Researcher: A leucine on one strand of the target, a thioredoxin family protein from Corynebacterium, lies beneath our nanobody's CDR1 and CDR2.

The target sequence is: MKQVELMVRATCGSCERVAAQIAPVVEQCGAQLTLVDVDASPSLNAEFGDRVPVVVIDGEEFACWEVDNADLAEALSE

The starting nanobody is: EVQLVESGGGLVQAGGSLRLSCAASGFTVSSKIMTWYRQAPGKEREWVAAIMPGGWTVYADSVKGRFTISRDNSKNTVYLQMNSLKPEDTAVYYCNVAIYDDSDKPRDYWGQGTQVTVSS

Computed backbone of the complex, before any changes:
Amino acid sequence: MKQVELMVRATCGSCERVAAQIAPVVEQCGAQLTLVDVDASPSLNAEFGDRVPVVVIDGEEFACWEVDNADLAEALSE
Amino acid sequence: EVQLVESGGGLVQAGGSLRLSCAASGFTVSSKIMTWYRQAPGKEREWVAAIMPGGWTVYADSVKGRFTISRDNSKNTVYLQMNSLKPEDTAVYYCNVAIYDDSDKPRDYWGQGTQVTVSS
């Protein structure tokens, strides 16, 4: 089962939109979704803080800012 | 010590409603992403809903429009209001928080779970 992490901030309108966009695809592909607050850790903030939202699949960055659901579904099927 | 205690589950007829509670100690619920998961017998645990420190929420497509996640900061408690319940909502429901230290890897904390059974 693939693990999908979405790196977000507490107040981030694009993060909210992307979370709502990808949640059904992650669910339909049988993957697990986790939301990660980058402000919870200084190292997460340093790595991702200027680039949220960031989609990470099994520990590897897949996309930032915008996500194509078809590309995401294909990646989760591999 | 971080602890999560779920309650509010039970047996309900299809179309009914339940409100689950997740009482938290050892951290402040308003400062963390709080997540509900569920697990039906023989299935993988699946993500249900999350609420952010900033207050925005996100839902699995299967529950959107029927379930509402919320919190009461004065009681340090997160809720899942479940309306229009269906037999496929039958599962053990778990509350979750991930707490980060100085590393990029969180510690996940889970409650014991609360059983929701929806009869047809």
């Amino acid at each position: 089962m693939k693990q999908v992490e979405l790196m977000v901030r507490a107040t981030c309108g694009s993060c909210e939109r992307v979370a709502a966009q990808i949640a059904p695809v992650v669910e339909q592909c049988g993957a697990q979704l986790t939301l990660v607050d980058v402000d919870a850790s200084p190292s997460l903030n340093a790595e991702f803080g200027d680039r949220v939202p960031v989609v990470v699949i099994d520990g590897e960055e897949f996309a930032c800012w915008e996500v194509d659901n078809a590309d995401l579904a294909e990646a989760l099927s591999e | 010590e971080v602890q999560l205690v779920e309650s509010g589950g039970g047996l309900v007829q299809a179309g009914g409603s339940l409100r689950l509670s997740c009482a938290a100690s050892g951290f402040t619920v308003s400062s963390k992403i709080m997540t509900w998961y569920r697990q039906a017998p023989g299935k993988e645990r699946e993500w249900v809903a999350a609420i952010m420190p900033g207050g925005w929420t996100v839902y699995a497509d299967s529950v959107k429009g029927r379930f509402t996640i919320s919190r009461d900061n004065s009681k340090n408690t997160v809720y899942l209001q479940m309306n229009s319940l269906k037999p496929e909502d039958t599962a053990v429901y778990y509350c979750n928080v991930a707490i980060y230290d100085d590393s990029d890897k969180p510690r996940d904390y889970w409650g014991q779970g609360t059983q929701v059974t929806v009869s047809s």

Modeller: That is target Leu35. All structures and binding outcomes here are computed rather than measured. Numbering runs sequentially along each chain, not by an antibody scheme, and "the reference" means the best design so far.

Researcher: Is the I33R, P53R variant an improvement over the start?

Modeller: No, it's a large predicted step backward. Binder Ile33 rests against target Leu35, Val36 and Asp37, and binder Pro53 against target Ala10. With both arginines, no reliable pose emerges, perhaps because long, charged side chains fit this largely nonpolar surface poorly.

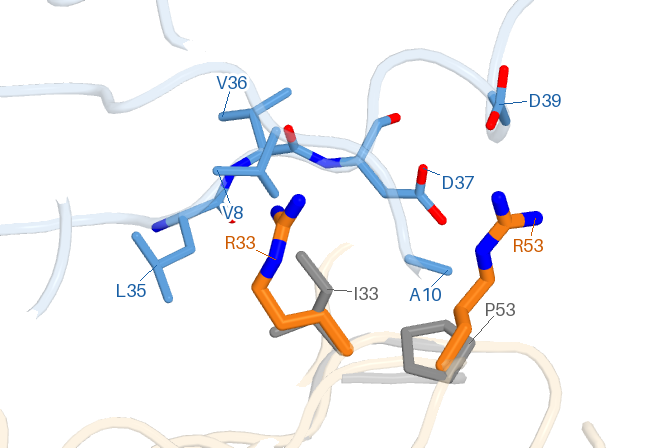
I33R and P53R overlaid on the earlier pose near target Ala10, Leu35 and Asp37, with old side chains gray, new ones orange and target residues blue. These views use one predicted model apiece and draw its polar contacts as dashes; the text follows the consensus of the predictions, so the two can differ.

Researcher: Describe the binding consequence of W56R.

Modeller: Decline, predicted to be steep. In CDR2, Trp56 covers target Val8, Cys15, Glu16 and Ala19 and hydrogen-bonds to the Ala10 backbone. Arginine probably cannot replace that broad ring, and the variant has no dependable pose.

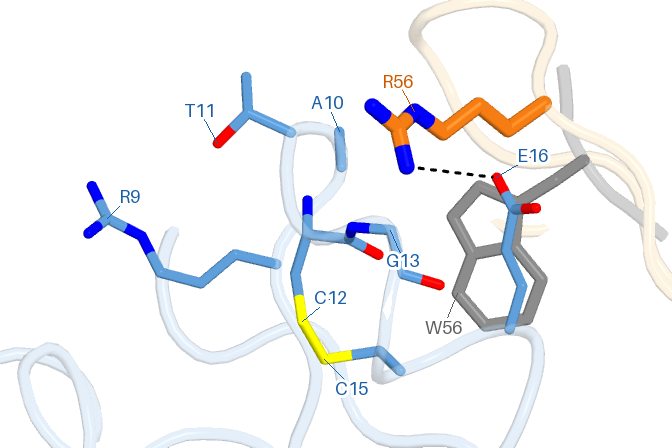
W56R beside target Ala10, Cys15 and Glu16.

Researcher: Does G54S with D101L leave binding better or worse?

Modeller: Far worse, as modelled. Binder Gly54 only grazes target Ala10 and Thr11, as binder Asp101 does target Ser41. The variant cannot be placed with confidence, and such light contacts don't explain why.

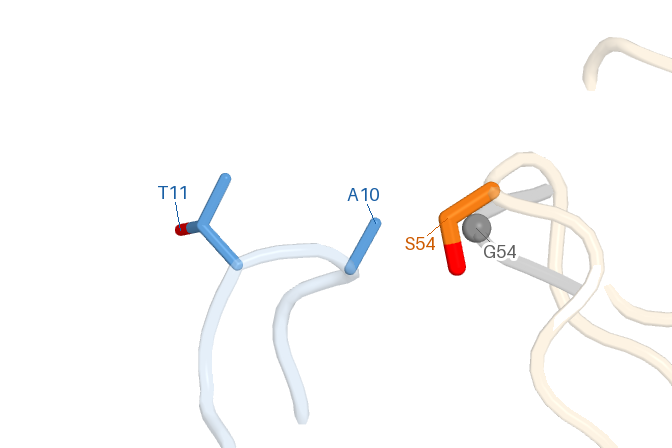
G54S near target Ala10 and Thr11.

Researcher: Is I33V with M52V an improvement?

Modeller: Yes, a predicted improvement, and it becomes the reference. Binder Val33 keeps target Leu35 but gives up Val36 and Asp37. Binder Val52 merely brushes Leu35, where methionine packed, and binder Pro53 eases off target Ala10. Lost contacts don't explain a gain, and neither mutation can be credited alone.

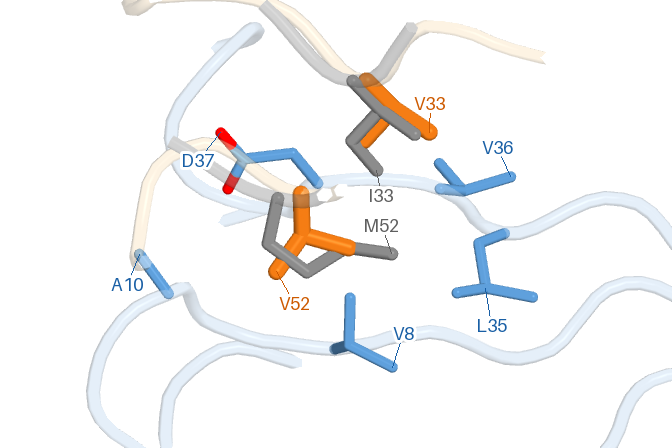
I33V and M52V around target Val8, Leu35 and Asp37.

Researcher: What is the effect of K105E with R107K?

Modeller: None is predicted, so the reference stays. Neither CDR3 position holds a steady target contact, before or after.

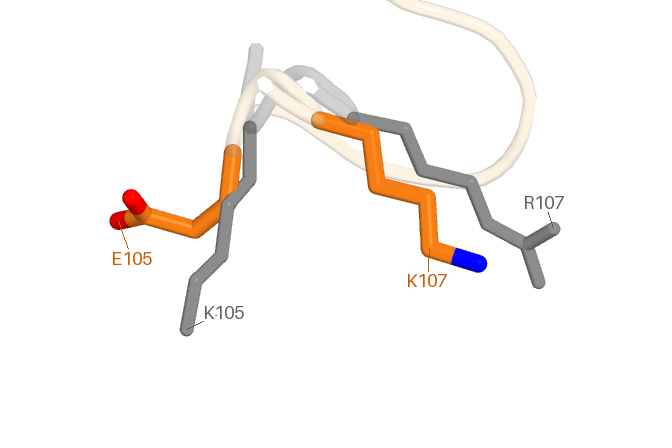
K105E and R107K, with no target residue close enough to draw.

Researcher: Tell me whether V52M with K105Y binds better or worse.

Modeller: Worse, by prediction. Binder Met52 packs against target Val8 and Leu35, more contact than valine makes, while binder position 105 stays unengaged. The smaller residue may fit better at 52, though the pairing leaves that uncertain.

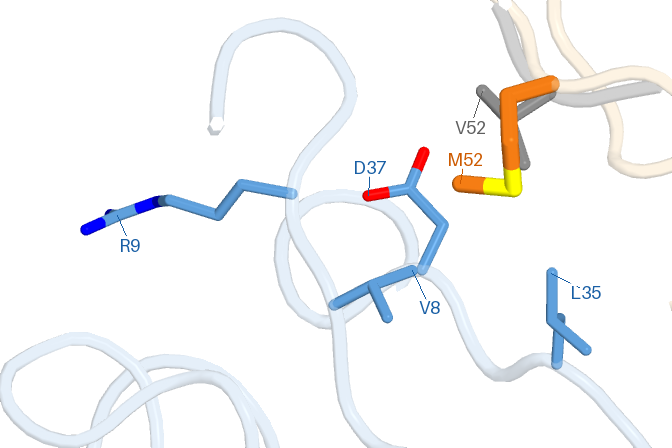
V52M beside target Val8 and Leu35.

Researcher: Does G54M improve on the reference?

Modeller: No, it's a computed step backward. Methionine presses on target Ala10, which glycine only skimmed, but binder Trp56 loses its hydrogen bond to that residue's backbone. A side chain here may disturb the seating of CDR2.

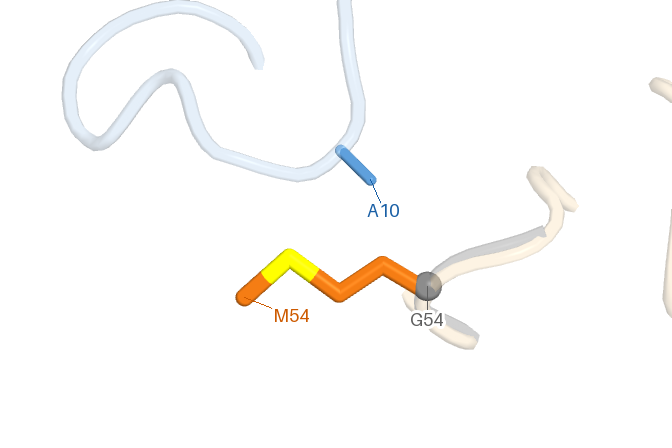
G54M next to target Ala10.

Researcher: Give me a verdict on the effect of K105E alone.

Modeller: None, as modelled, and it isn't kept. Neither lysine nor glutamate engages the target steadily, which probably explains why reversing the charge matters little.

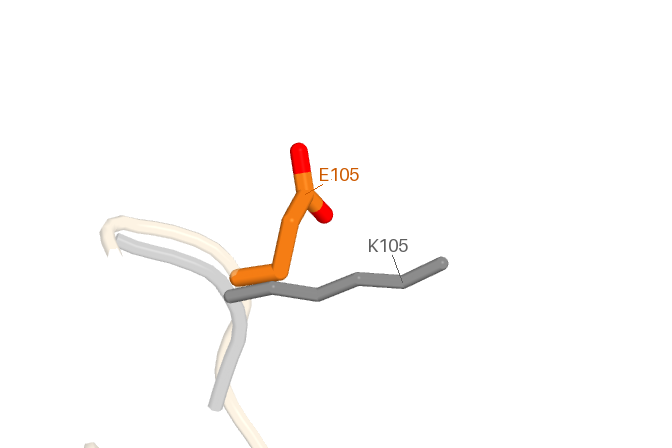
K105E, with no target residue within drawing range.

Researcher: Does P106R leave binding better or worse?

Modeller: Far better, by prediction, making this the new reference. Proline had no lasting contact, whereas binder Arg106 forms a salt bridge with target Glu5. Nearby, binder Asp104 gains a hydrogen bond to target Ser41 and packing against Ser41 and Pro42. The charge pair plausibly anchors CDR3, and removing proline may also let the loop settle.

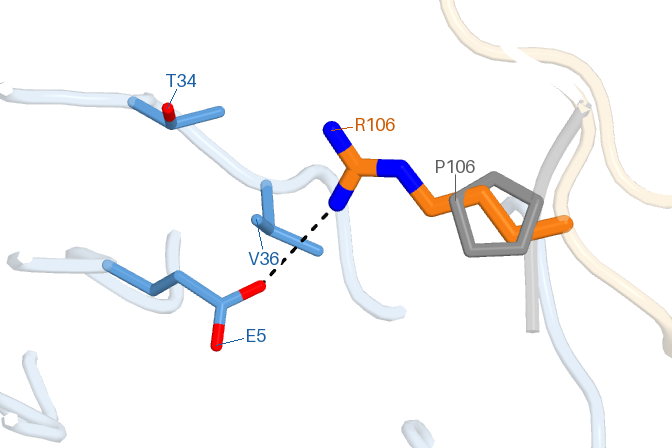
P106R with target Glu5, Thr34 and Val36.

Researcher: Is W56M an improvement?

Modeller: No, a step backward is expected. Methionine retains target Val8 and touches Ala10, but loses tryptophan's backbone hydrogen bond and its reach to Cys15, Glu16, Ala19 and Leu35. The pose moves, and the framework trades contacts with target Met1 and Gln32 for others at Glu27 and Leu33. Hydrophobicity alone seems insufficient here.

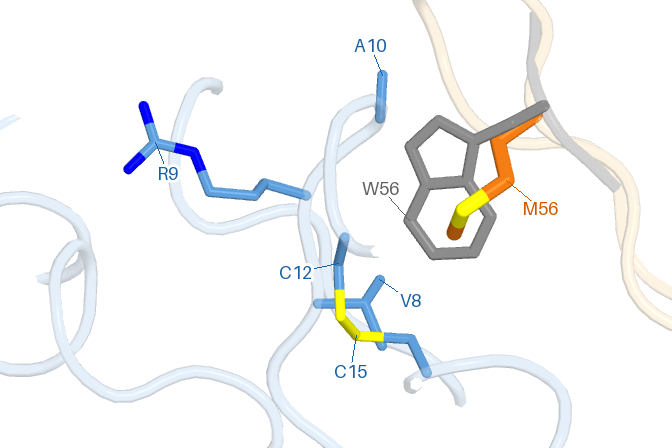
W56M near target Val8, Ala10 and Cys15, with the old binder overlaid on the new pose.

Researcher: Sum up S31V with T57S.

Modeller: Decline, according to the prediction. Binder Val31 grazes target Ala40 as well as the Asp37 that serine reached, and binder position 57 newly brushes target Glu16. The framework makes the same trade as with W56M, but the faint local contacts offer no clear cause.

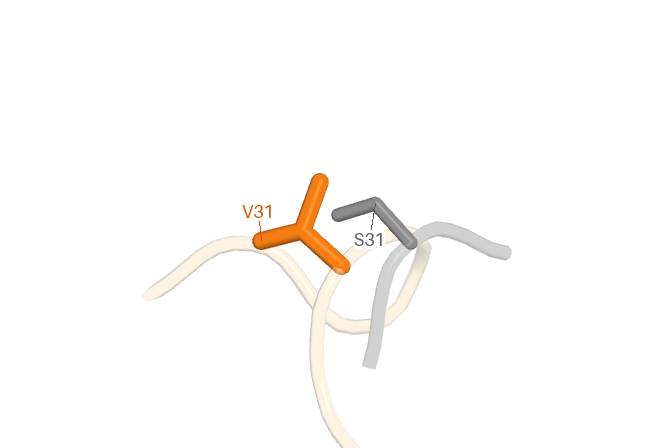
S31V, with no target residue near enough to show.

Researcher: Is binding better or worse with Y59M and D104L?

Modeller: Much worse, as computed. Binder Asp104 hydrogen-bonds to target Ser41 and Ser43, including the Ser43 backbone. Leucine's side chain cannot, and instead lies against target Ser43, Leu44 and Glu47. Binder position 59 also loses a light touch on target Ala23. I suspect the missing hydrogen bonds, but this pair cannot settle that.

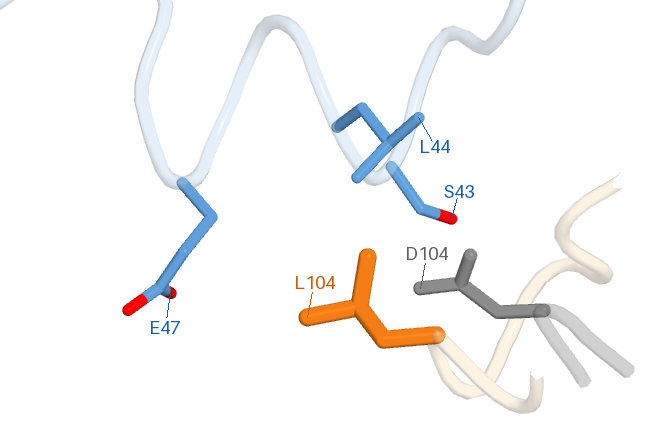
D104L near target Ser43, Leu44 and Glu47, with the old binder overlaid on the new pose.

Researcher: Is R106K an improvement over the reference?

Modeller: No, it's a large predicted step backward. Lysine hydrogen-bonds to target Gln3 and Thr34 instead of pairing with Glu5. The binder shifts, losing framework backbone bonds to target Gln32. Positive charge apparently isn't enough without arginine's reach and forked tip.

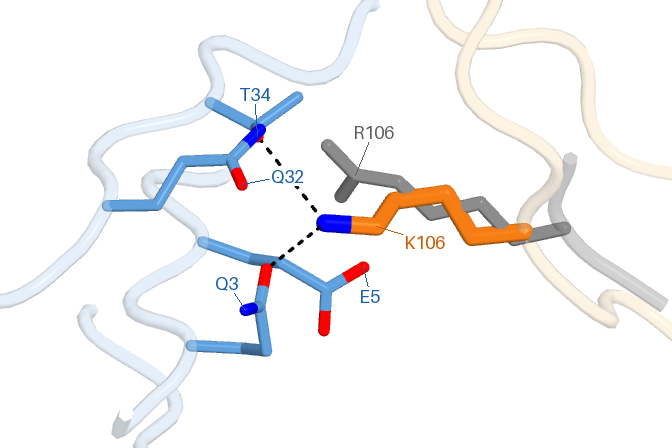
R106K among target Gln3, Glu5 and Thr34, with the old binder overlaid on the new pose.

Researcher: What is the verdict on D104I?

Modeller: Decline, and a large one in the predictions. Isoleucine sits against target Ser43 and Leu44 without aspartate's hydrogen bonds, while binder Tyr100 loses its packing on target Ala40 and Ser41. This single mutation supports a need for polar contacts here.

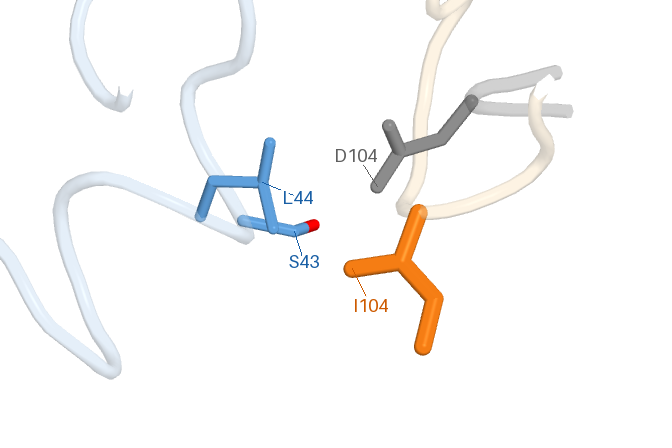
D104I beside target Ser43 and Leu44, with the old binder overlaid on the new pose.

Researcher: Does D104S bind better or worse?

Modeller: Far worse, as modelled. Serine hydrogen-bonds to target Ser41 and the Leu44 backbone, but the bonds to Ser43 and packing against Pro42 disappear. Aspartate's carboxylate probably sustains a network that a lone hydroxyl cannot.

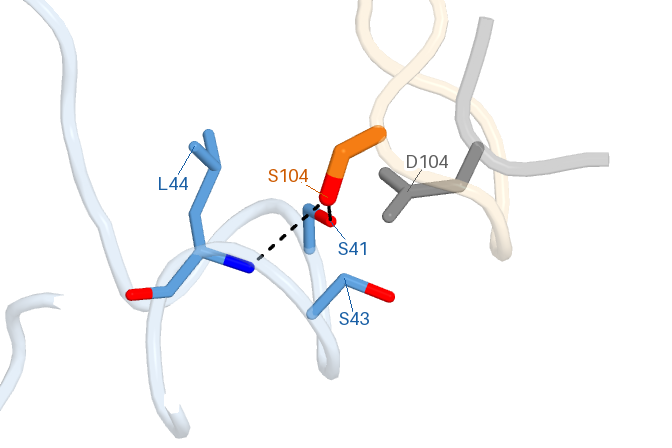
D104S with target Ser41, Ser43 and Leu44, with the old binder overlaid on the new pose.

Researcher: Is Y100A with D104T an improvement?

Modeller: No, it's a major computed step backward. Binder Tyr100 lies across target Ala40, Ser41 and Leu44, which alanine hardly reaches. Binder Thr104 only skims target Ser43, without aspartate's hydrogen bonds. Either loss could contribute.

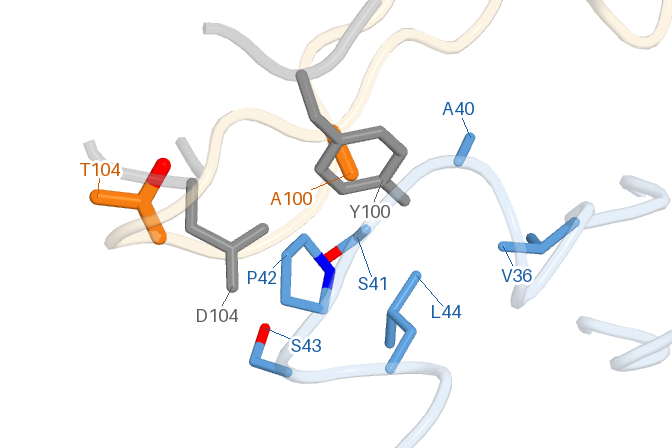
Y100A and D104T facing target Ala40, Ser41, Ser43 and Leu44.

Researcher: Which design is best overall?

Modeller: The one carrying I33V, M52V and P106R. It is predicted to bind far better than the start, with a confidently modelled interface.

Its sequence is: EVQLVESGGGLVQAGGSLRLSCAASGFTVSSKVMTWYRQAPGKEREWVAAIVPGGWTVYADSVKGRFTISRDNSKNTVYLQMNSLKPEDTAVYYCNVAIYDDSDKRRDYWGQGTQVTVSS

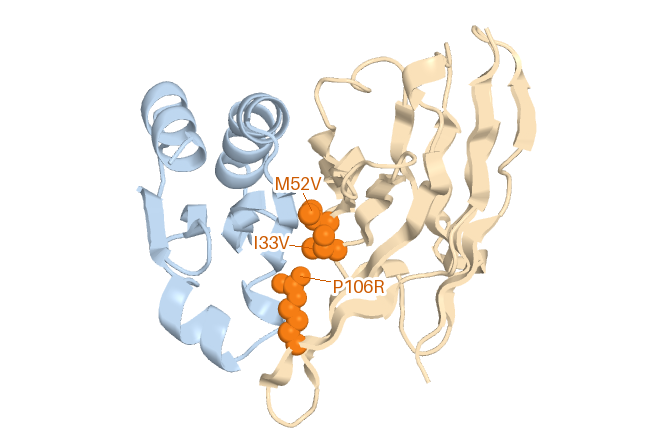
The whole final complex, with the target pale blue, the binder pale orange and the side chains changed by I33V, M52V and P106R as orange spheres.

Researcher: What does this target want from a binder?

Modeller: The predictions favor tryptophan at binder position 56, spanning target Val8, Cys15, Ala19 and Leu35 and bonding to the Ala10 backbone. In CDR3, they favor aspartate at 104 for target Ser41 and Ser43, and arginine at 106 for target Glu5. Valines at binder positions 33 and 52 are favored as a pair beside target Leu35. Binder Trp47, Val58 and Tyr100 add packing, though their individual contributions are not isolated, and binder position 105 tolerates either charge.

The predictions argue against arginines at binder positions 33 and 53 together, bulk at 54, and replacing Trp56, Asp104 or Arg106, even when the substitute remains hydrophobic, polar or positive, respectively.